# Redesigning a nanobody against a barstar domain protein

The target was a barstar (barnase inhibitor) domain-containing protein from Pseudonocardiaceae.

Target sequence: MSAADEQVKAAAEAAFARGAYPHLVNSRPTVDKASTLTAFAEALSFPDYFGHNLDALYDCLTDLSWLPPGEHVLIWPGSDALRKAEPKTYLAIRSVLSDAQRALGPSGRSAGSWRLTVVLPDA

Starting nanobody, numbered sequentially rather than by an antibody scheme: DVQLVESGGGLVQAGGSLRVSCAASGRTSGIYFVGWFRQAPGKEREFVAAIELRYDILYYADSVKGRFTISRDSAKNTVYLQMNSLKPEDTAVYYCAAEERDINPFVTPAGAYDYWGQGTQVTVSS

A model of the two together, with the target as the first chain:
Amino acid sequence: MSAADEQVKAAAEAAFARGAYPHLVNSRPTVDKASTLTAFAEALSFPDYFGHNLDALYDCLTDLSWLPPGEHVLIWPGSDALRKAEPKTYLAIRSVLSDAQRALGPSGRSAGSWRLTVVLPDA
Amino acid sequence: DVQLVESGGGLVQAGGSLRVSCAASGRTSGIYFVGWFRQAPGKEREFVAAIELRYDILYYADSVKGRFTISRDSAKNTVYLQMNSLKPEDTAVYYCAAEERDINPFVTPAGAYDYWGQGTQVTVSS
């Protein structure tokens, strides 16, 4: 097991230790916009109405109501593959992830609310 | 093309231990996820424990944390569930399930798994 693989396992274990739900973005290589959006949809079990675009990604990431209440930790071990293959797409998706994490961040959260944490072990 | 066979079920007294096994055969090289579910009489099938095989990430339902341990033997294509400190409420048919894609067992419904074993009965007497 590589050092990067150990970081993925450690992130999932840390999430479990604090009662969070880890989700791996690992159903397929993330090498373009379409494959990356599909991998996120699969990792977080997005509803069938997901529109497969960046606005739809943001809407789903800031909703999460189909999932149990609490902290959801999105772990994306293959983000570097997208960064190398399509750097503008990577930056656009990173921006959506950052905005969604901030929108569901810990400030002002009540008990039972949905929260999002994003982890990029290969970044 | 993938077959799962559970074994090791039986009758045990409360506080006892039991190990159930899930042996996989066929085209197992694409299996990323193996999990255990259980179904008690009159209840829905519920998640128990799982192993994500690429990173060895172990998932446990809250009701079994600290008592059950999932492990694997890659050479035998077998996943084990060691069940310690058993309680009468652990009584159920235990099913092995497998999936070719990475999934999250806490949010993926049982019906989404592609491969299932026939189940093995575990009975915990008080």

Every structure and binding effect described here was predicted by computer, not measured.

## 1. L58R

The first variant replaced L58, a CDR2 leucine that only grazed the target's F16, with arginine. It was predicted to bind far better than the starting nanobody and became the current lead.

R58 made the same glancing contact, so the gains lay elsewhere. The binder's Y32 settled against target S27, its E52 hydrogen-bonded to target N26, and its D56 backbone hydrogen-bonded to target K9. The arginine may have helped indirectly, by changing how the surrounding loops sat.

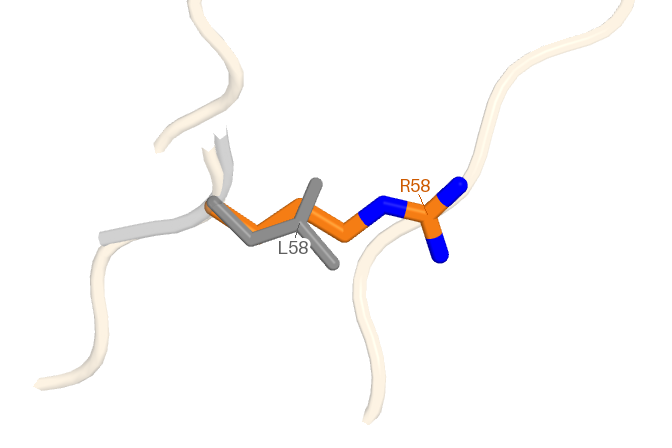
L58R, with the old side chain gray and the new one orange; target residues, blue in the close-ups, are too distant to appear here. Each close-up shows one of several predicted models, with close polar atoms joined by dashes; the text follows the consensus of the predictions, so the two can differ.

## 2. E99L

E99, a CDR3 glutamate with no lasting hold on the target, was changed to leucine. This variant underperformed the current lead in silico and was dropped.

L99 did not engage the target either. The binder's I103 gained contact with target E42, but its D102 lost contact with target V25 and a backbone hydrogen bond to target S27. The D56 backbone bond to target K9 also went. Removing the charge may have unsettled the loop around D102.

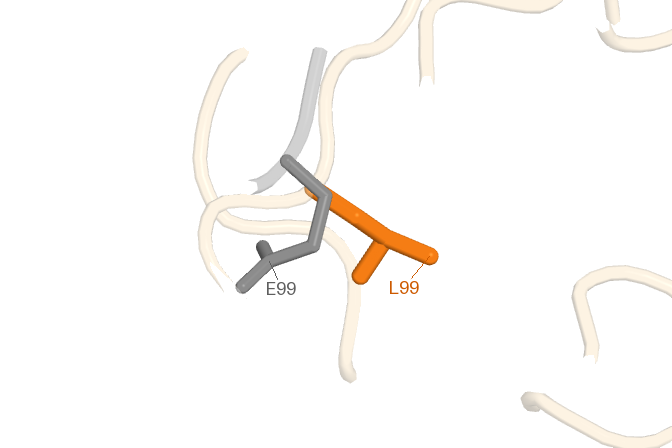
E99L in close-up, with no target residue near enough to draw.

## 3. D102R

The CDR3 aspartate D102 lay against target L24, V25, N26, S27 and A43, hydrogen-bonding with N26 and S27. With arginine in its place, the nanobody was predicted to bind worse, and the lead stood.

R102 found no stable partner, although the binder's N104 gained a hydrogen bond to target H23 and its F106 met target F16. A long, positive side chain probably fitted poorly beside a target loop that carries its own arginine, R28.

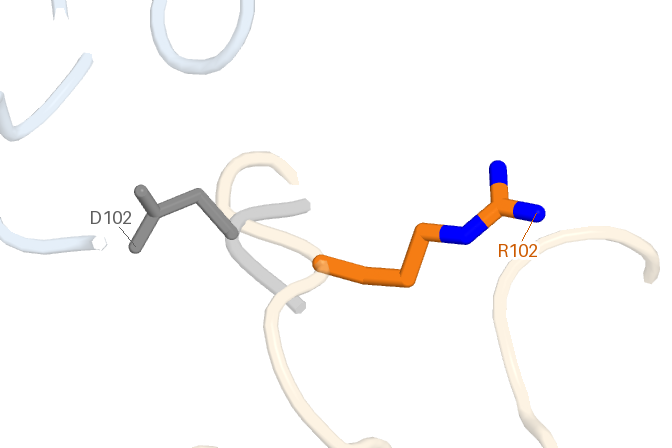
D102R, with the old binder laid onto the new pose and no target residue in range.

## 4. A110P

Proline replaced A110, a CDR3 residue that made no consistent contact with the target. The variant underperformed in silico, so alanine stayed.

P110 also remained off the interface, and the contacts do not explain the result. Proline restricts the backbone, which might have disfavored a useful loop shape.

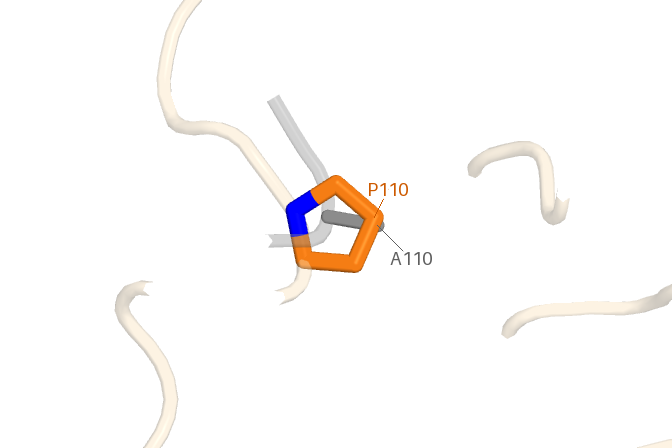
A110P, with no target residue close enough to show.

## 5. D102L+V107F

This variant changed two CDR3 residues: D102, with its hydrogen bonds to target N26 and S27, and V107, which rested on target L67 and P68. The pair outperformed the current lead in silico and was carried forward with L58R.

L102 gave up the aspartate's hydrogen bonds and nestled against target L24 and N26. F107 kept the valine's partners and also reached target Y21 and H23. Elsewhere, the binder's Y32 replaced its E52 as hydrogen-bond partner to target N26, R54 formed a salt bridge with target D5, and N104 bonded to target H23. Added nonpolar packing plausibly helped, but this variant alone could not assign credit to either mutation.

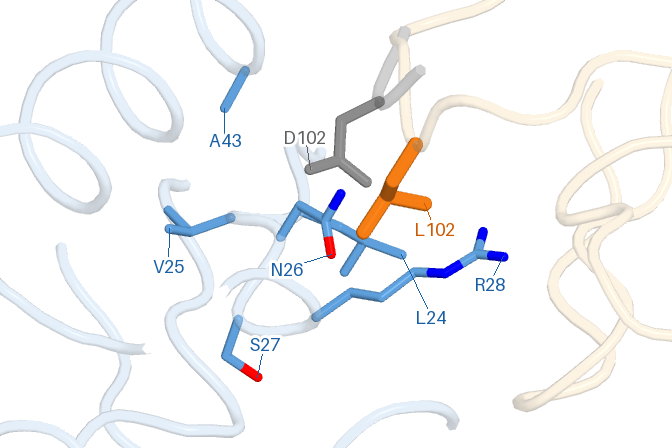
D102L among target L24, V25, N26, S27, R28 and A43.

## 6. P105Y

P105, in CDR3, had no regular partner on the target and was mutated to tyrosine. Predicted binding was far worse, and the mutation was discarded.

Y105 only brushed target H23, and the nanobody changed position. Despite new backbone hydrogen bonds to target K9 and E13, it lost the bonds from its Y32 to target N26 and from its N104 to the backbone of target P22. The proline may have held CDR3 in a shape that positioned its neighbors.

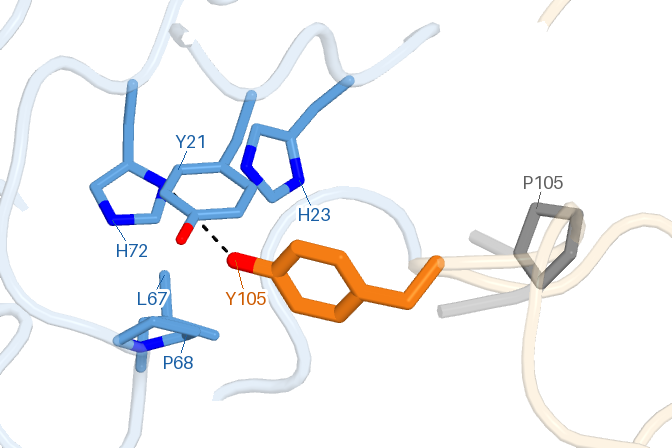
P105Y beside target Y21, H23, L67, P68 and H72.

## 7. Y59K+F107L

Two aromatic residues were replaced together: CDR2's Y59, which leaned on target F16, and CDR3's F107, which covered target Y21, H23, L67 and P68. The variant underperformed the current lead by a wide margin in silico and was not kept.

K59 still reached target F16, while L107 retained only Y21 and P68. The binder moved, breaking its R54 salt bridge to target D5 and its Y32 bond to target N26. Flat rings may suit these patches better than flexible chains, though either mutation could have caused the drop.

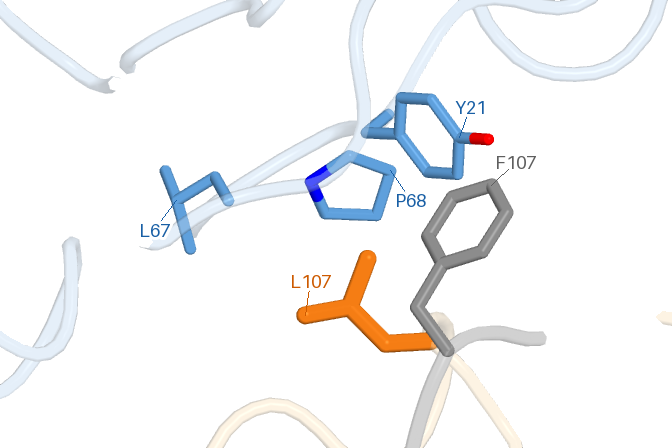
F107L near target Y21, L67 and P68, with the old binder laid onto the new pose.

## 8. Y59S+L102I

Here Y59, the partner of target F16, became serine, and L102, which sat against target L24 and N26, became isoleucine. The combination was predicted to bind far worse, leaving the lead unchanged.

S59 stayed in touch with target F16, but I102 merely skimmed target N26 and E42. The nanobody again moved and lost its Y32 and R54 links. Serine offers little packing surface, and isoleucine's branch near the backbone may have fitted awkwardly; the two effects could not be separated.

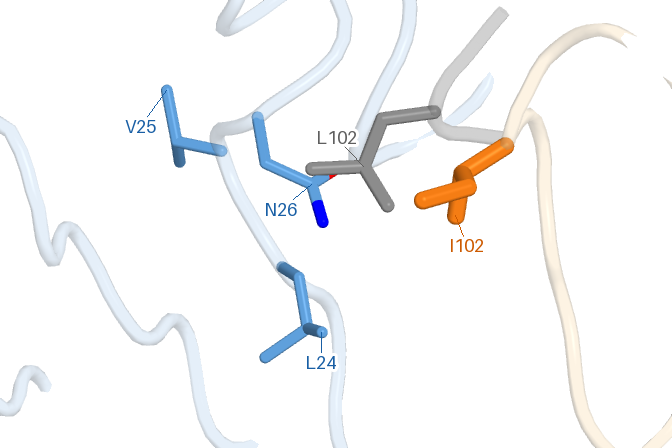
L102I next to target L24, V25 and N26.

## 9. E99L

E99 still had no persistent target contact when it was again changed to leucine, now in a binder carrying L102 and F107. The variant outperformed the current lead in silico and took its place.

L99 stayed off the target. As in variant 2, the binder's I103 gained contact with target E42. Its Y55 traded target P77 for L24, and its F106 left target F16. The earlier attempt had cost contacts made by D102, which was now gone, so a similar loop adjustment may have come more cheaply. The same mutation can have opposite effects in different backgrounds.

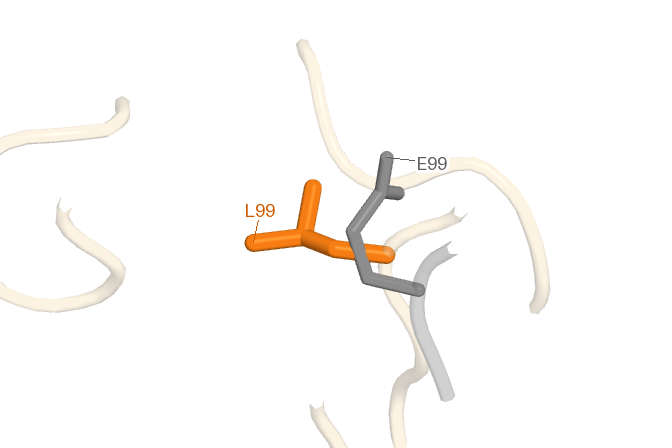
E99L, with no target residue within drawing distance.

## 10. L102D+P105Y

L102, lying against target L24 and N26, reverted to aspartate, while the noncontacting P105 became tyrosine. This nanobody was predicted to bind worse, and neither change was retained.

D102 made only faint contact with target N26 and S27, and Y105 pressed against target H23. The binder repositioned, losing its Y32 and R54 links and bringing R58 near the like-charged target K9. The movement echoed variant 6 and may reflect the missing proline, but both mutations could have contributed.

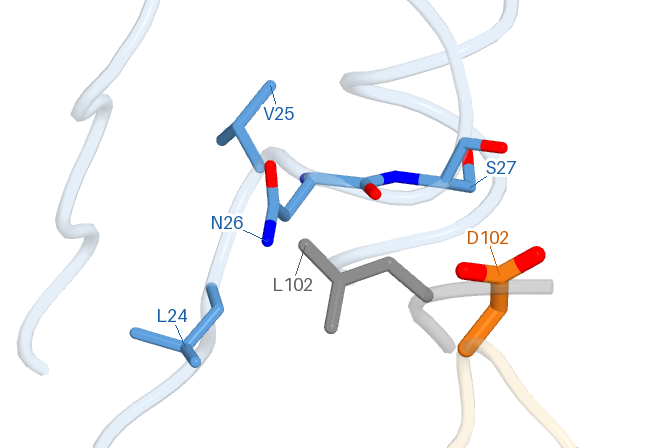
L102D alongside target L24, V25, N26 and S27.

## 11. I31T+F107V

Threonine replaced I31, a CDR1 residue without stable target contacts, and valine replaced F107, which spanned target Y21, H23, L67 and P68. In silico, the variant roughly matched the current lead, which stayed in place.

T31 remained off the interface. V107 held target L67 and P68, while the binder's F106 picked up target Y21 and its N104 lost the bond to target H23. F106 may have partly covered for the missing ring. Unless I31T masked a loss, valine served about as well as phenylalanine.

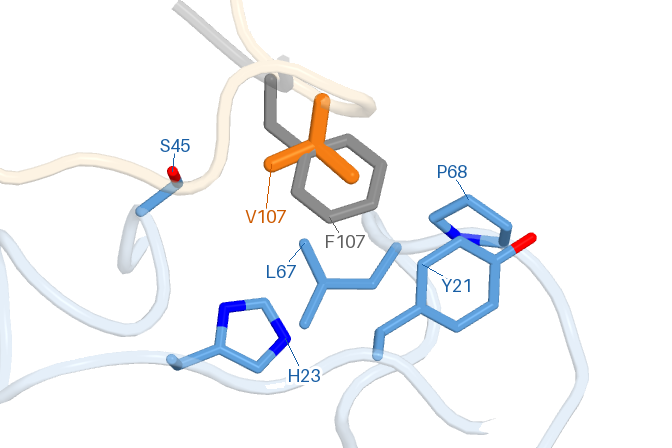
F107V with target Y21, H23, S45, L67 and P68.

## 12. L102D

The binder's L102, in contact with target L24 and N26, was returned to aspartate on its own. The reversion underperformed in silico, so leucine remained.

D102 hydrogen-bonded to target N26 and made a backbone bond with target S27. However, it no longer touched target L24, and the binder's Y32 lost its bond to N26. In this background, covering the hydrophobic L24 while leaving N26 to Y32 appeared to be worth more than the aspartate's polar contacts.

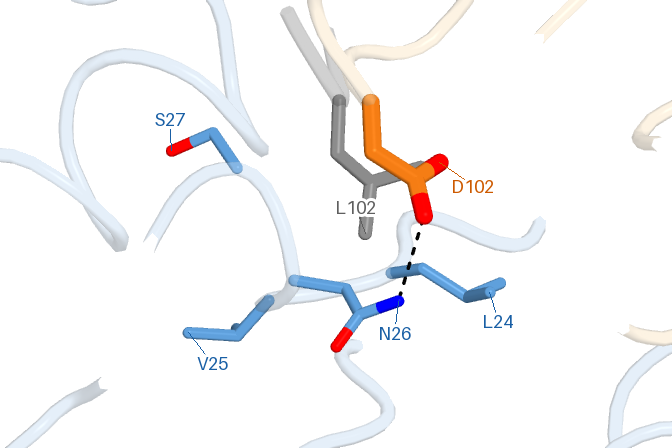
L102D and the target stretch L24, V25, N26 and S27.

## 13. P105Y

P105, still without a firm target contact, was swapped for tyrosine in the lead that now carried L99. The result was predicted to bind far worse and was set aside.

Y105 lay against target Y21 and H23, but the nanobody was displaced. Its Y32 bond to target N26 and R54 salt bridge to target D5 broke, and R58 approached the positive target K9. Local packing apparently could not repay the loss of proline's grip on the loop shape.

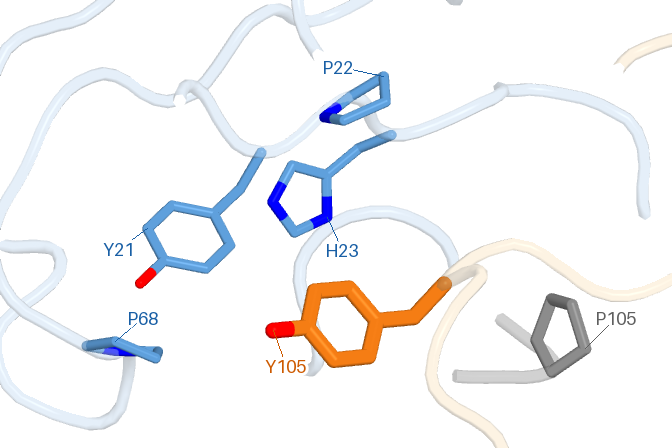
P105Y by target Y21, P22, H23 and P68, with the old binder laid onto the new pose.

## 14. Y32K+L102D

Both mutations involved partners of target N26: CDR1's Y32 hydrogen-bonded to it, and L102 touched it along with target L24. The pair underperformed the current lead in silico and was dropped.

K32 made no lasting contact, while D102 bonded to target N26 but left L24. Since L102D alone had also underperformed, the lysine's own cost remained unclear.

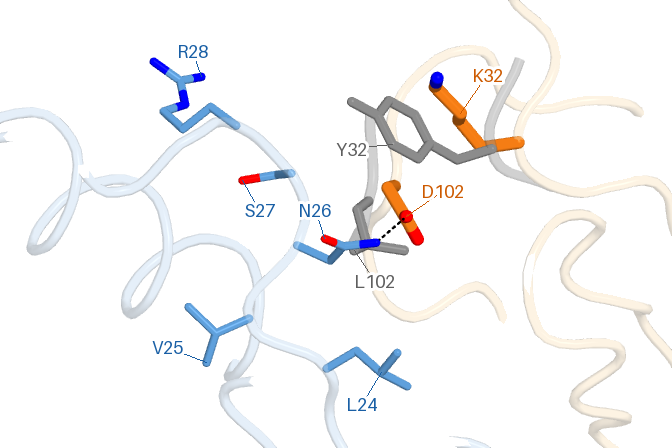
Y32K+L102D near target L24, V25, N26, S27 and R28.

## 15. F107A

The binder's F107, stretched across target Y21, H23, L67 and P68, was cut back to alanine. Binding was predicted to be far worse, and phenylalanine was kept.

A107 lost that whole patch and only grazed target S45. Valine had still reached target L67 and P68, so alanine was probably too small to cover this hydrophobic surface.

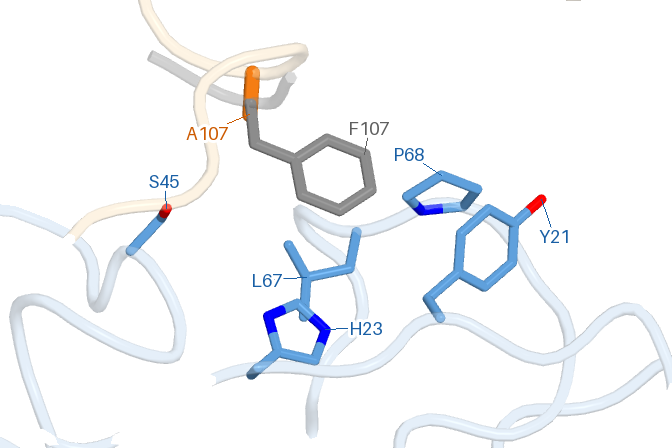
F107A amid target Y21, H23, S45, L67 and P68.

## The resulting design

The best design was variant 9, carrying L58R+E99L+D102L+V107F. It was predicted to bind far better than the starting nanobody, with a confidently modelled interface.

Final sequence: DVQLVESGGGLVQAGGSLRVSCAASGRTSGIYFVGWFRQAPGKEREFVAAIELRYDIRYYADSVKGRFTISRDSAKNTVYLQMNSLKPEDTAVYYCAALERLINPFFTPAGAYDYWGQGTQVTVSS

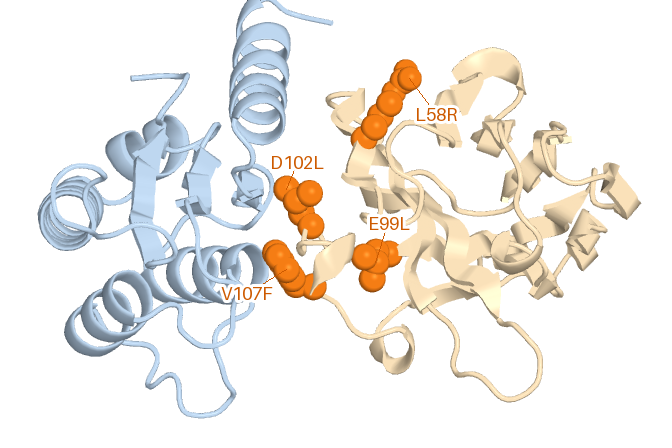
The final complex, with the target pale blue, the binder pale orange and the side chains of L58R+E99L+D102L+V107F as orange spheres.

## What this target wants from a binder

The predictions favor hydrophobic side chains at two CDR3 positions: leucine at 102, against target L24 and N26, and enough bulk at 107 to cover target L67 and P68, with phenylalanine or apparently valine sufficing. In CDR2, Y55, I57 and Y59 together cover the target helix from D5 to F16, along with L24.

Polar links complete the favored interface: binder Y32 to target N26, binder N104 to target P22 and H23, and salt bridges from binder R54 and D56 to target D5 and K9, respectively. These links and the CDR2 packing were seen in the models but never tested by single mutations.

Away from the main contacts, the predictions favor arginine at binder position 58, proline at 105 and, once L102 and F107 are present, leucine at 99. They disfavor arginine or a return to aspartate at 102, tyrosine at 105, alanine at 107 and proline at 110. Replacing Y59 also looks risky, though it was only tried alongside F107L or L102I.